Mutating a nanobody against a Pseudoalteromonas DUF2750 protein

The target is a DUF2750 domain-containing protein from Pseudoalteromonas.

Target sequence: MSEHLERINDFVNQLKHSQQAFVLSSESGLLIAQSEFNDERDALLIWSSSEMAQQQCKGEWQHFNVIEINFDDVVDLLPHLREDELLIGLDLSDEQIAIELEADSLLEALSND

Starting nanobody sequence: DVQLVESGGGLVQAGGSLRLSCAASGFTFSDYDVYWGRQAPGKGREWVSGIYLIGNLIAYASSVKGRFTISRDNAKNTLYLQMNNLKPEDTALYYCARGSLYASPSEPYAYWGQGTQVTVSS

Predicted structure:
């Protein structure tokens, strides 16, 4: 199993277990960032822990706030990302770039038991 | 076009309450995320609370959680902020915003109201 797939599975398992995930928001909406791998795409960033998300609220992102969302919120979010041609980026940290994938791929992974 | 007009601000003693209103026009109110922000003298803008269409999510800044309640009445095209147990540090110009669903660090501008002043005396 590649490290890429392992990180996706870890995020999925943690979300299923904790029933929560975290995103960043400003008064303009939920944080998106340019893809690390495709400069024509943007990704909505999402985290498995509030501490990890909070660590990113610095520099140009200092005005963003951590928002807790639940499993059903994530499931409801993903079709909107697909419609807007946005990727989803998991667990960005200072040490690792976000794991980017298509919204439908994450939705499928969350639907598996 | 798009208009957001806040009201309900004023002078209140610490521990008191105020209810802010934001009258929206020029767009289909129920189709948009809506937010309250504030700006204290000499400080930058601070996000206070938002209602997101995705998942009917409602969220608050940690500094106001448990004291402030955001709500919307789509039939009246009005956003509300109920502020309880007010503190001197809540003193600010409060304004509502219509957001896009997404924001980037070099973000497009949201539509903003002119604001209503809230002053909390100690």
């Amino acid at each position: 199993m590649s490290e890429h797939l392992e990180r996706i599975n870890d995020f999925v398992n943690q979300l299923k277990h904790s029933q929560q995930a975290f995103v960043l928001s400003s008064e303009s909406g939920l944080l998106i960032a340019q893809s690390e791998f495709n400069d024509e795409r943007d990704a909505l960033l999402i985290w498995s822990s509030s501490e990890m998300a909070q660590q990113q609220c610095k520099g140009e992102w200092q005005h963003f706030n951590v928002i807790e969302i639940n499993f059903d919120d994530v499931v409801d979010l993903l079709p909107h990302l697909r419609e807007d041609e946005l990727l989803i980026g998991l667990d960005l940290s200072d040490e690792q770039i976000a794991i980017e994938l298509e919204a439908d791929s994450l939705l499928e992974a969350l639907s598996n038991d | 076009d798009v208009q957001l007009v806040e009201s309900g601000g004023g002078l209140v003693q610490a521990g008191g309450s105020l209810r802010l209103s934001c009258a929206a026009s020029g767009f289909t109110f129920s189709d948009y995320d809506v937010y309250w922000g504030r700006q204290a003298p000499g400080k930058g803008r601070e996000w206070v609370s938002g209602i997101y269409l995705i998942g009917n999510l409602i969220a608050y800044a940690s500094s106001v959680k448990g004291r402030f309640t955001i709500s919307r009445d789509n039939a009246k095209n009005t956003l509300y902020l109920q502020m309880n147990n007010l503190k001197p540090e809540d003193t600010a110009l409060y304004y509502c915003a219509r957001g896009s669903l997404y924001a980037s660090p070099s973000e497009p501008y949201a539509y903003w109201g002119q604001g209503t002043q809230v002053t909390v005396s100690s």

All structures and outcomes described here are computed predictions rather than measurements, and real binding may differ.

The first variant carries p.Leu53Gln in the binder's CDR2 (residues are numbered sequentially along each chain). Its affinity for the target is estimated to be close to that of the running best, which is the starting design. Neither leucine nor glutamine keeps a steady contact with the target, which probably explains why exchanging a hydrocarbon side chain for an amide matters so little. The mutation is not kept.

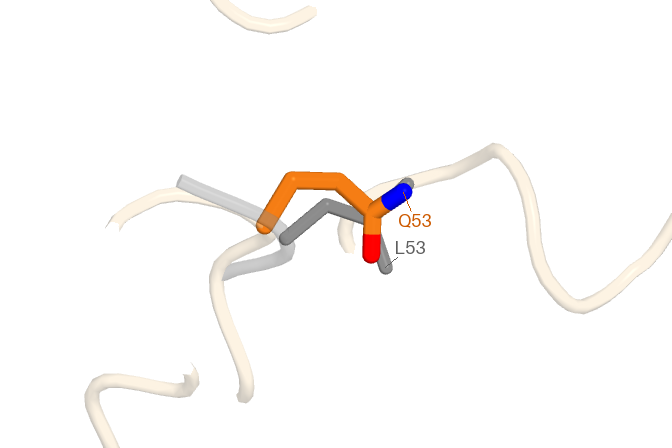
The p.Leu53Gln site, with the old side chain in gray and the new one in orange; target residues, blue in close-ups, are too distant to appear here. Dashes in these pictures mark polar contacts in a single prediction; the text goes by what most predictions agree on, which may be fewer bonds.

The predicted binding outcome for p.Ser100Thr in CDR3, with the running best as the point of comparison, is a wash. Binder Ser100 forms a backbone-to-backbone hydrogen bond with Ser28, in a target loop. Threonine preserves it and adds a side-chain bond to the same residue's backbone. An extra hydrogen bond need not pay, since its partners must give up bonds to water. Serine stays.

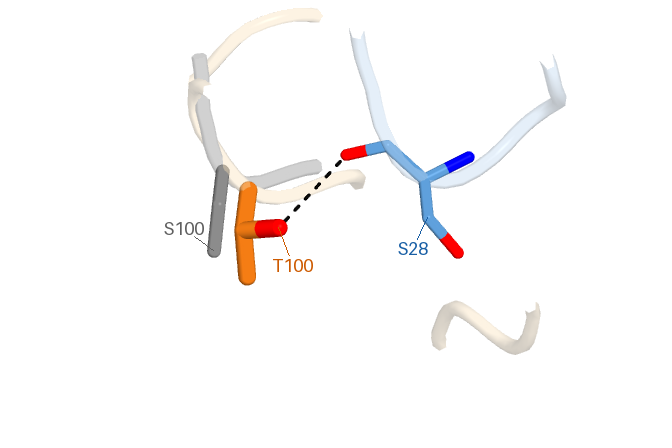
The p.Ser100Thr mutation beside target Ser28.

After p.Gly99Ser + p.Ala103Val + p.Pro108Asp, all in CDR3, the binder is expected to hold on to the target far more loosely than the running best does. Beforehand, binder Gly99 grazes target Glu27 and Ser28, binder Ala103 nestles against target Ser28, Gly29 and Phe64, and binder Pro108 has no steady partner. The variant cannot be placed reliably on the target, so there are no new contacts to inspect and no single mutation can be blamed. It is discarded.

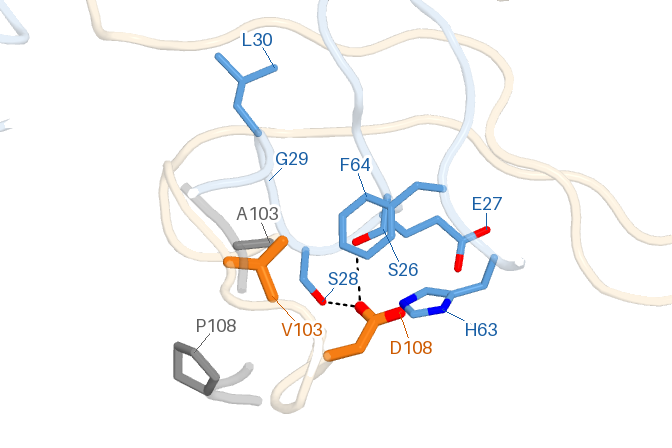
The p.Ala103Val and p.Pro108Asp mutations with target Ser26 through Leu30, His63 and Phe64.

For p.Leu101Ile in CDR3, the prediction in short is likely no change. Binder Leu101 hydrogen-bonds to Leu30, in a target strand, through main-chain atoms on both sides. Isoleucine makes the same bond, as befits an interaction that does not use the side chain. The running best is unchanged.

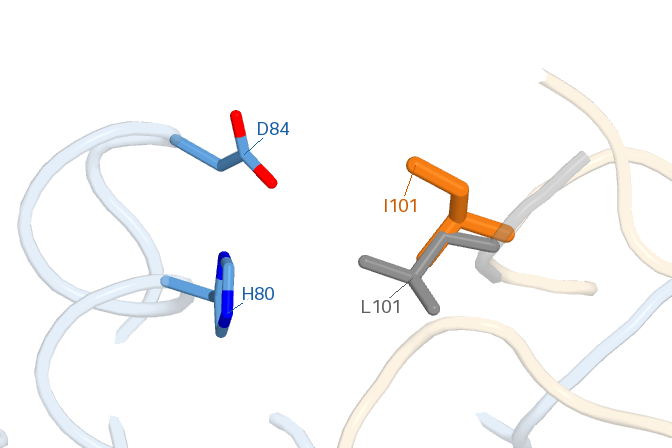
The p.Leu101Ile mutation near target His80 and Asp84.

The p.Gly55Ala + p.Leu101Ser + p.Ala103Val variant's affinity is estimated to be close to that of the running best. In CDR2, binder Gly55 skims the target's helical Asp73 and Asp76, and alanine extends this faint contact to target Leu77 and His80. Binder Ser101 retains the backbone bond to target Leu30. Binder Val103 reproduces alanine's packing and its backbone bonds to target Leu30 and Ile32. The pairing with the target strand thus survives modest side-chain changes, but none of them is carried forward.

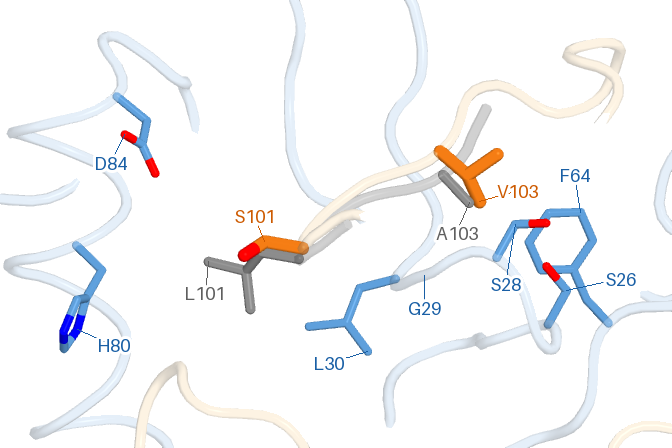
The p.Ala103Val and p.Leu101Ser mutations among target residues including Gly29, Leu30, Phe64 and His80.

Against the running best, the computed binding outcome for p.Gly99Ala is a large loss. Glycine lies in light contact with target Glu27 and Ser28, and with just a methyl group added the model finds no dependable binding arrangement. In this sequence, CDR3 may need the room or the backbone freedom that glycine provides. Glycine is retained.

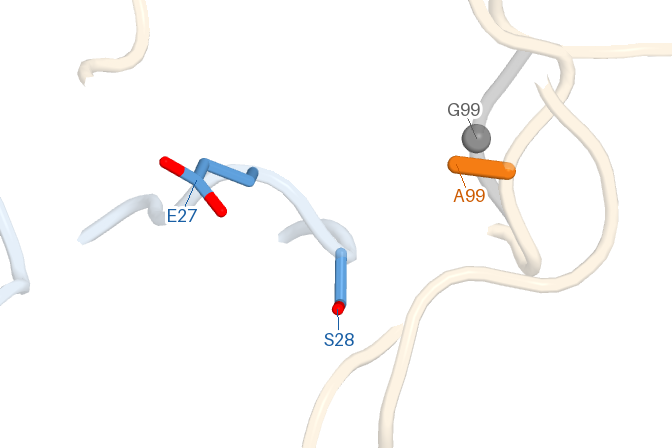
The p.Gly99Ala mutation next to target Glu27 and Ser28.

After p.Leu53Gly + p.Ser100Pro + p.Pro108Asp, the binder is predicted to hold on far more loosely than the running best does. Of these binder residues, only Ser100 has a steady contact to lose, its backbone bond to target Ser28, and the variant yields no trustworthy complex. Proline lacks a backbone amide hydrogen and restricts the shape of a loop, making it a plausible cause, though it is not tested alone. The set is dropped.

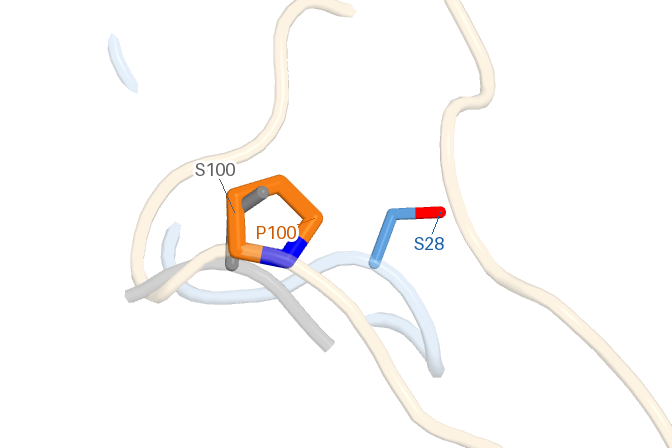
The p.Ser100Pro mutation with target Ser28.

The short prediction for p.Ala103Leu is likely much worse binding. Binder Ala103 fits against target Ser28, Gly29 and Phe64 while its backbone pairs with the target strand, whereas the leucine variant has no well-defined position on the target. Since valine can be accommodated here, the longer leucine probably overfills the space and pushes the backbones apart. Alanine stays.

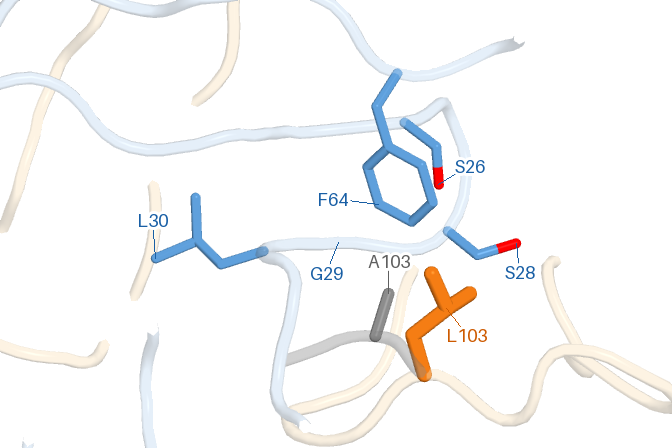
The p.Ala103Leu mutation amid target Ser26, Ser28, Gly29, Leu30 and Phe64.

The p.Ser100Pro + p.Leu101Ile + p.Ala103Val variant's affinity is estimated to be far lower than that of the running best. The original residues make backbone bonds to target Ser28, Leu30 and Ile32, but the mutated complex is too uncertain to read. Binder Ile101 and Val103 have each appeared without harm, so suspicion again falls on Pro100, although a combined effect remains possible. The starting design remains the running best.

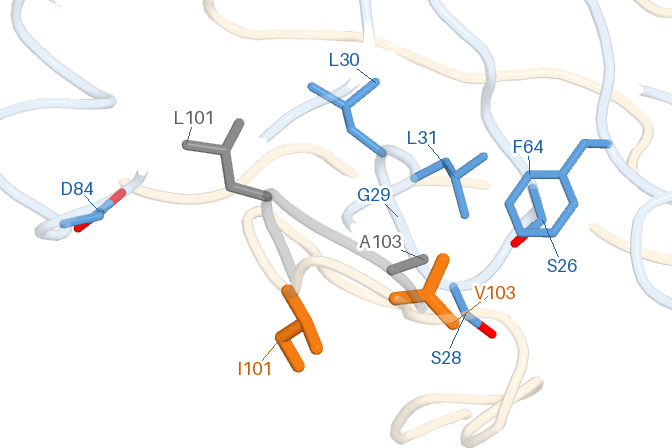
The p.Ala103Val and p.Leu101Ile mutations with target residues including Leu30, Leu31, Phe64 and Asp84.

The predicted binding outcome for p.Leu53Gln + p.Ser100Asn + p.Tyr102Trp, compared with the running best, is a gain. In CDR3, binder Tyr102 sits among target Ile32, Leu44, Leu81 and Leu86 and hydrogen-bonds to target Asp84. Tryptophan keeps these partners and also reaches target Leu30, Leu77 and His80. Its larger ring suits this mostly hydrophobic site between strand and helix, and it can still donate a hydrogen bond.

Binder Gln53 has no steady contact, and Asn100 simply preserves the backbone bond to target Ser28. Tryptophan is therefore the likeliest contributor, although no variant isolates it. All three mutations enter the new running best.

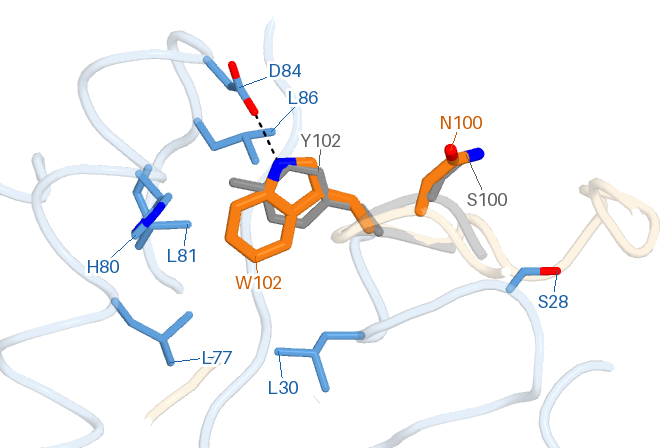
The p.Tyr102Trp and p.Ser100Asn mutations with target Ser28, Leu30, Leu77, His80, Leu81, Asp84 and Leu86.

After p.Ile54Tyr + p.Arg98Phe + p.Ala103Val, the binder is expected to grip the target more loosely than the running best does. In CDR2, binder Ile54 rests against target Leu77, while tyrosine leans on target His80 instead. Binder position 98 only brushes target Glu27 with either side chain, and Val103 keeps alanine's contacts. Elsewhere, binder Asn100, Trp102 and Pro105 lose their contacts with target Ser28, Leu77 and Glu60, respectively. Such scattered losses suggest that added bulk shifts how the binder sits, without showing which mutation is responsible. None is kept.

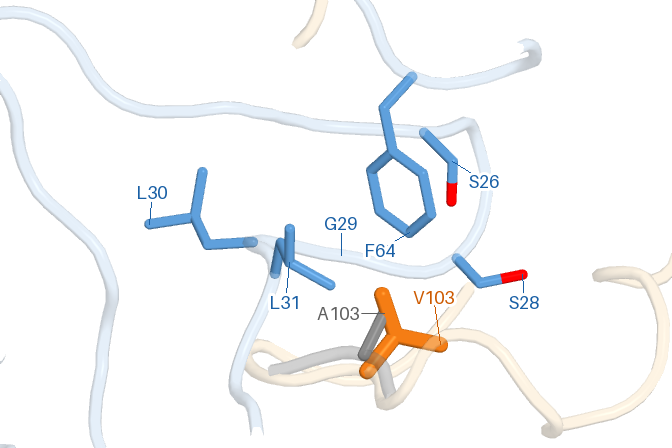
The p.Ala103Val mutation facing target Ser26, Ser28 through Leu31, and Phe64.

For p.Trp102Asn + p.Ala103Tyr + p.Pro105Trp, the forecast in brief is much worse binding. No reliable complex emerges, so any explanation rests on the old contacts. Asparagine is small and polar for the hydrophobic site that binder Trp102 fills, and tyrosine brings bulk where leucine already fares badly. Replacing binder Pro105 also removes a compact ring that lies against target Leu31, Glu60 and Trp61. Any of these could contribute, and the variant is set aside.

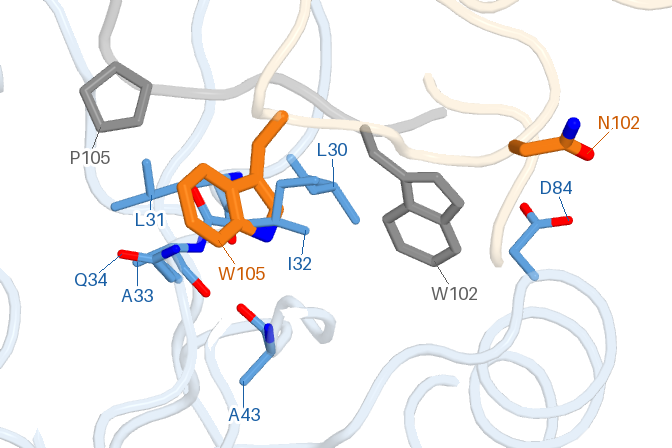
The p.Pro105Trp and p.Trp102Asn mutations laid onto the earlier design's pose, with target Leu30 through Gln34, Ala43 and Asp84.

The p.Pro108Asp variant's affinity is estimated to be higher than that of the running best. Binder Pro108 makes only glancing contact with target Ser28, whereas aspartate hydrogen-bonds to it. A short carboxylate is a good acceptor for a serine hydroxyl, and removing proline may also let the loop settle. This mutation appears in two earlier variants with large predicted losses, which shows how little a combination can reveal about one member. It is carried forward.

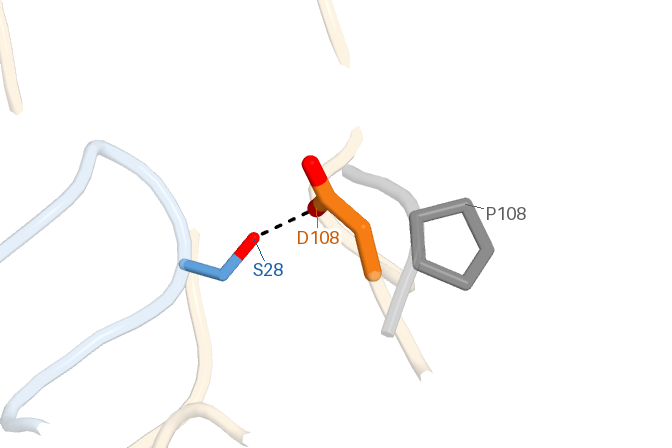
The p.Pro108Asp mutation alongside target Ser28.

With the updated running best as the point of comparison, the computed binding outcome for p.Asp33Asn + p.Gly99Ser is a gain. Where binder Gly99 only grazes the target loop, serine fits against target Ser28 and hydrogen-bonds to the backbone of target Gly29, although binder Asn100 loses its backbone bond to target Ser28. In CDR1, binder Asp33 has no steady contact, while asparagine just reaches target Gly29 and removes a negative charge near an acidic target.

Both mutations are kept, and their contributions cannot be separated. Earlier variants with serine or alanine at binder position 99 fare badly, so tolerance there seems to depend on the surrounding sequence.

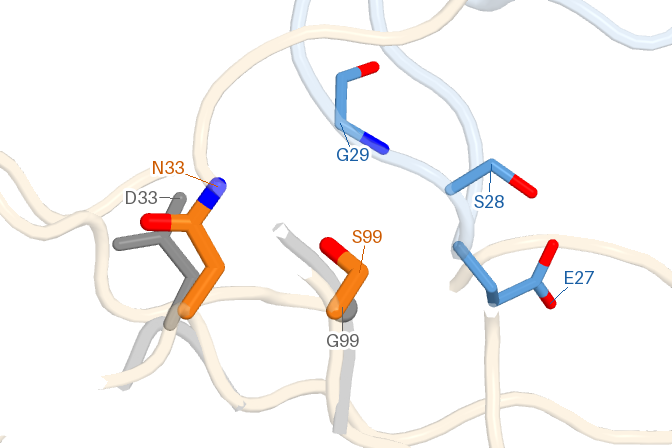
The p.Gly99Ser and p.Asp33Asn mutations by target Glu27, Ser28 and Gly29.

After p.Ala103Val, the binder is predicted to hold on about as tightly as the running best does. Valine again matches alanine's packing and backbone bonds, and it is not adopted. This variant nevertheless contains binder Ser99, Val103 and Asp108, the same trio that brings a large predicted loss in the starting design. The other accumulated mutations apparently make the trio acceptable, though the contacts do not show how.

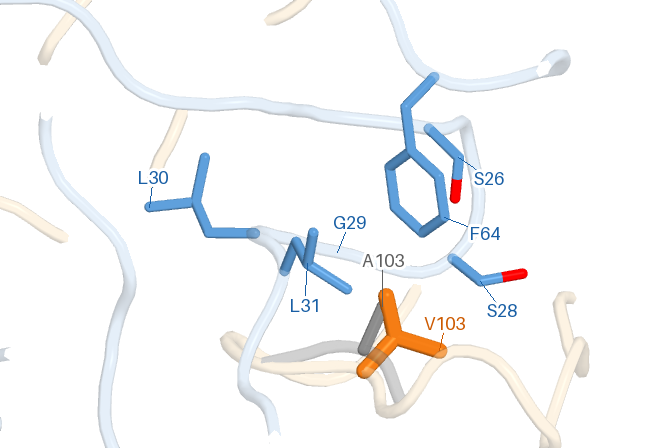
The p.Ala103Val mutation with target Ser26, Ser28 through Leu31, and Phe64.

The short prediction for p.Leu101Glu is likely much worse binding. In the running best, binder Leu101 lies against target His80 as well as bonding to the backbone of target Leu30. Glutamate keeps both interactions but brings its negative charge close to target Asp84. Repulsion is the probable cause, consistent with the earlier tolerance of uncharged isoleucine and serine. Leucine stays.

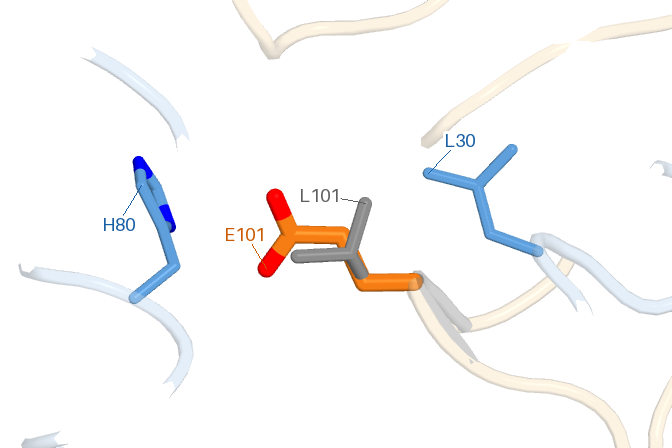
The p.Leu101Glu mutation near target Leu30 and His80.

The p.Leu101Phe + p.Asp108Glu variant's affinity is estimated to be lower than that of the running best. Binder Phe101 retains leucine's contacts with target Leu30 and His80. Binder Glu108 keeps aspartate's hydrogen bond to target Ser28, adds others to target Ser26 and His63, and reaches target Phe64. These richer contacts do not explain the loss. The bulk of phenylalanine or the cost of immobilizing a longer side chain might, but neither is tested alone. Both mutations are dropped.

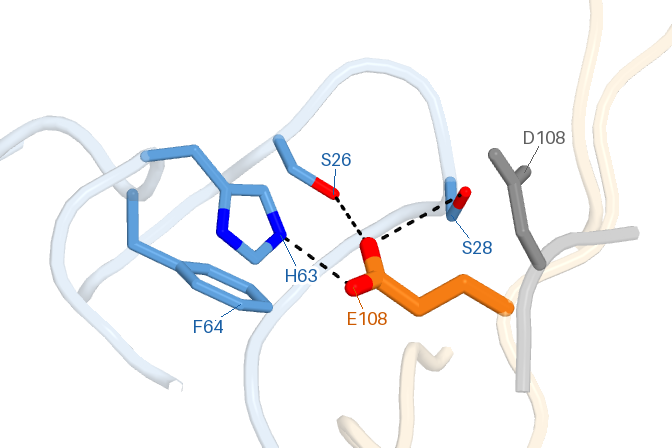
The p.Asp108Glu mutation among target Ser26, Ser28, His63 and Phe64.

The predicted binding outcome for p.Ser99His, relative to the running best, is a large loss. Binder Ser99 sits snugly against target Ser28 and bonds to the backbone of target Gly29, while the histidine variant cannot be positioned with any certainty. An imidazole ring is probably too large for a site so close to the target loop, and serine is retained.

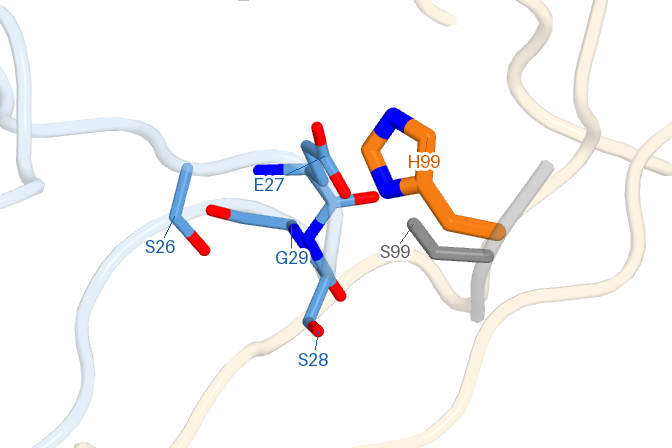
The p.Ser99His mutation beside target Ser26 through Gly29.

The best design overall carries p.Asp33Asn + p.Leu53Gln + p.Gly99Ser + p.Ser100Asn + p.Tyr102Trp + p.Pro108Asp. It is predicted to bind far better than the starting design, and its interface is modelled with confidence.

Final nanobody sequence: DVQLVESGGGLVQAGGSLRLSCAASGFTFSDYNVYWGRQAPGKGREWVSGIYQIGNLIAYASSVKGRFTISRDNAKNTLYLQMNNLKPEDTALYYCARSNLWASPSEDYAYWGQGTQVTVSS

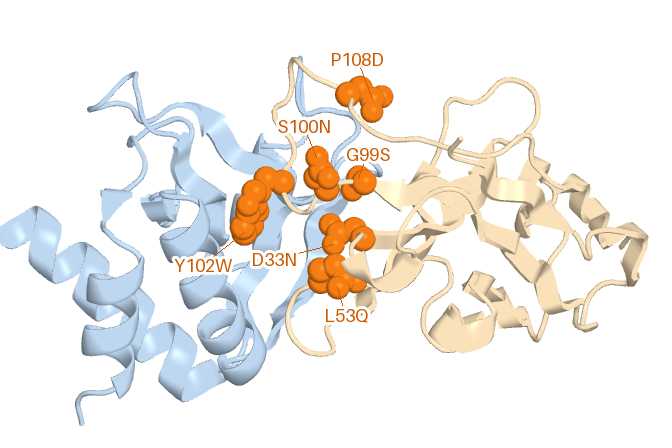
The whole final complex, with the target in pale blue, the binder in pale orange and the side chains that differ from the start as orange spheres.

The predictions favor a binder whose CDR3 pairs with the target strand at Leu30 and Ile32, using the backbone of binder positions 101 and 103. Between them, position 102 is best served by a large aromatic donor such as tryptophan, which fills the leucine-rich site and bonds to target Asp84. Binder position 103 suits alanine or valine, and position 101 an uncharged residue such as leucine. At target Ser28 and Gly29, the predictions favor short polar binder side chains: Asp108, and Ser99 when accompanied by Asn33 and the other retained mutations.

Around this core, binder Pro105 meets target Leu31, Glu60 and Trp61, and binder Ile54 meets the target helix at Asp76 and Leu77. Binder Trp47, Tyr52, Leu57 and Ala59 cover the target strands around Leu30, Ile67 and Ile69, while binder Tyr35, Tyr95 and Ala97 contact target Glu27. None of these is varied alone, so their importance is inferred from the modelled structure. In the binder, the predictions argue against bulky residues at 99 or 103, a negative charge at 101 and, less directly, proline at 100.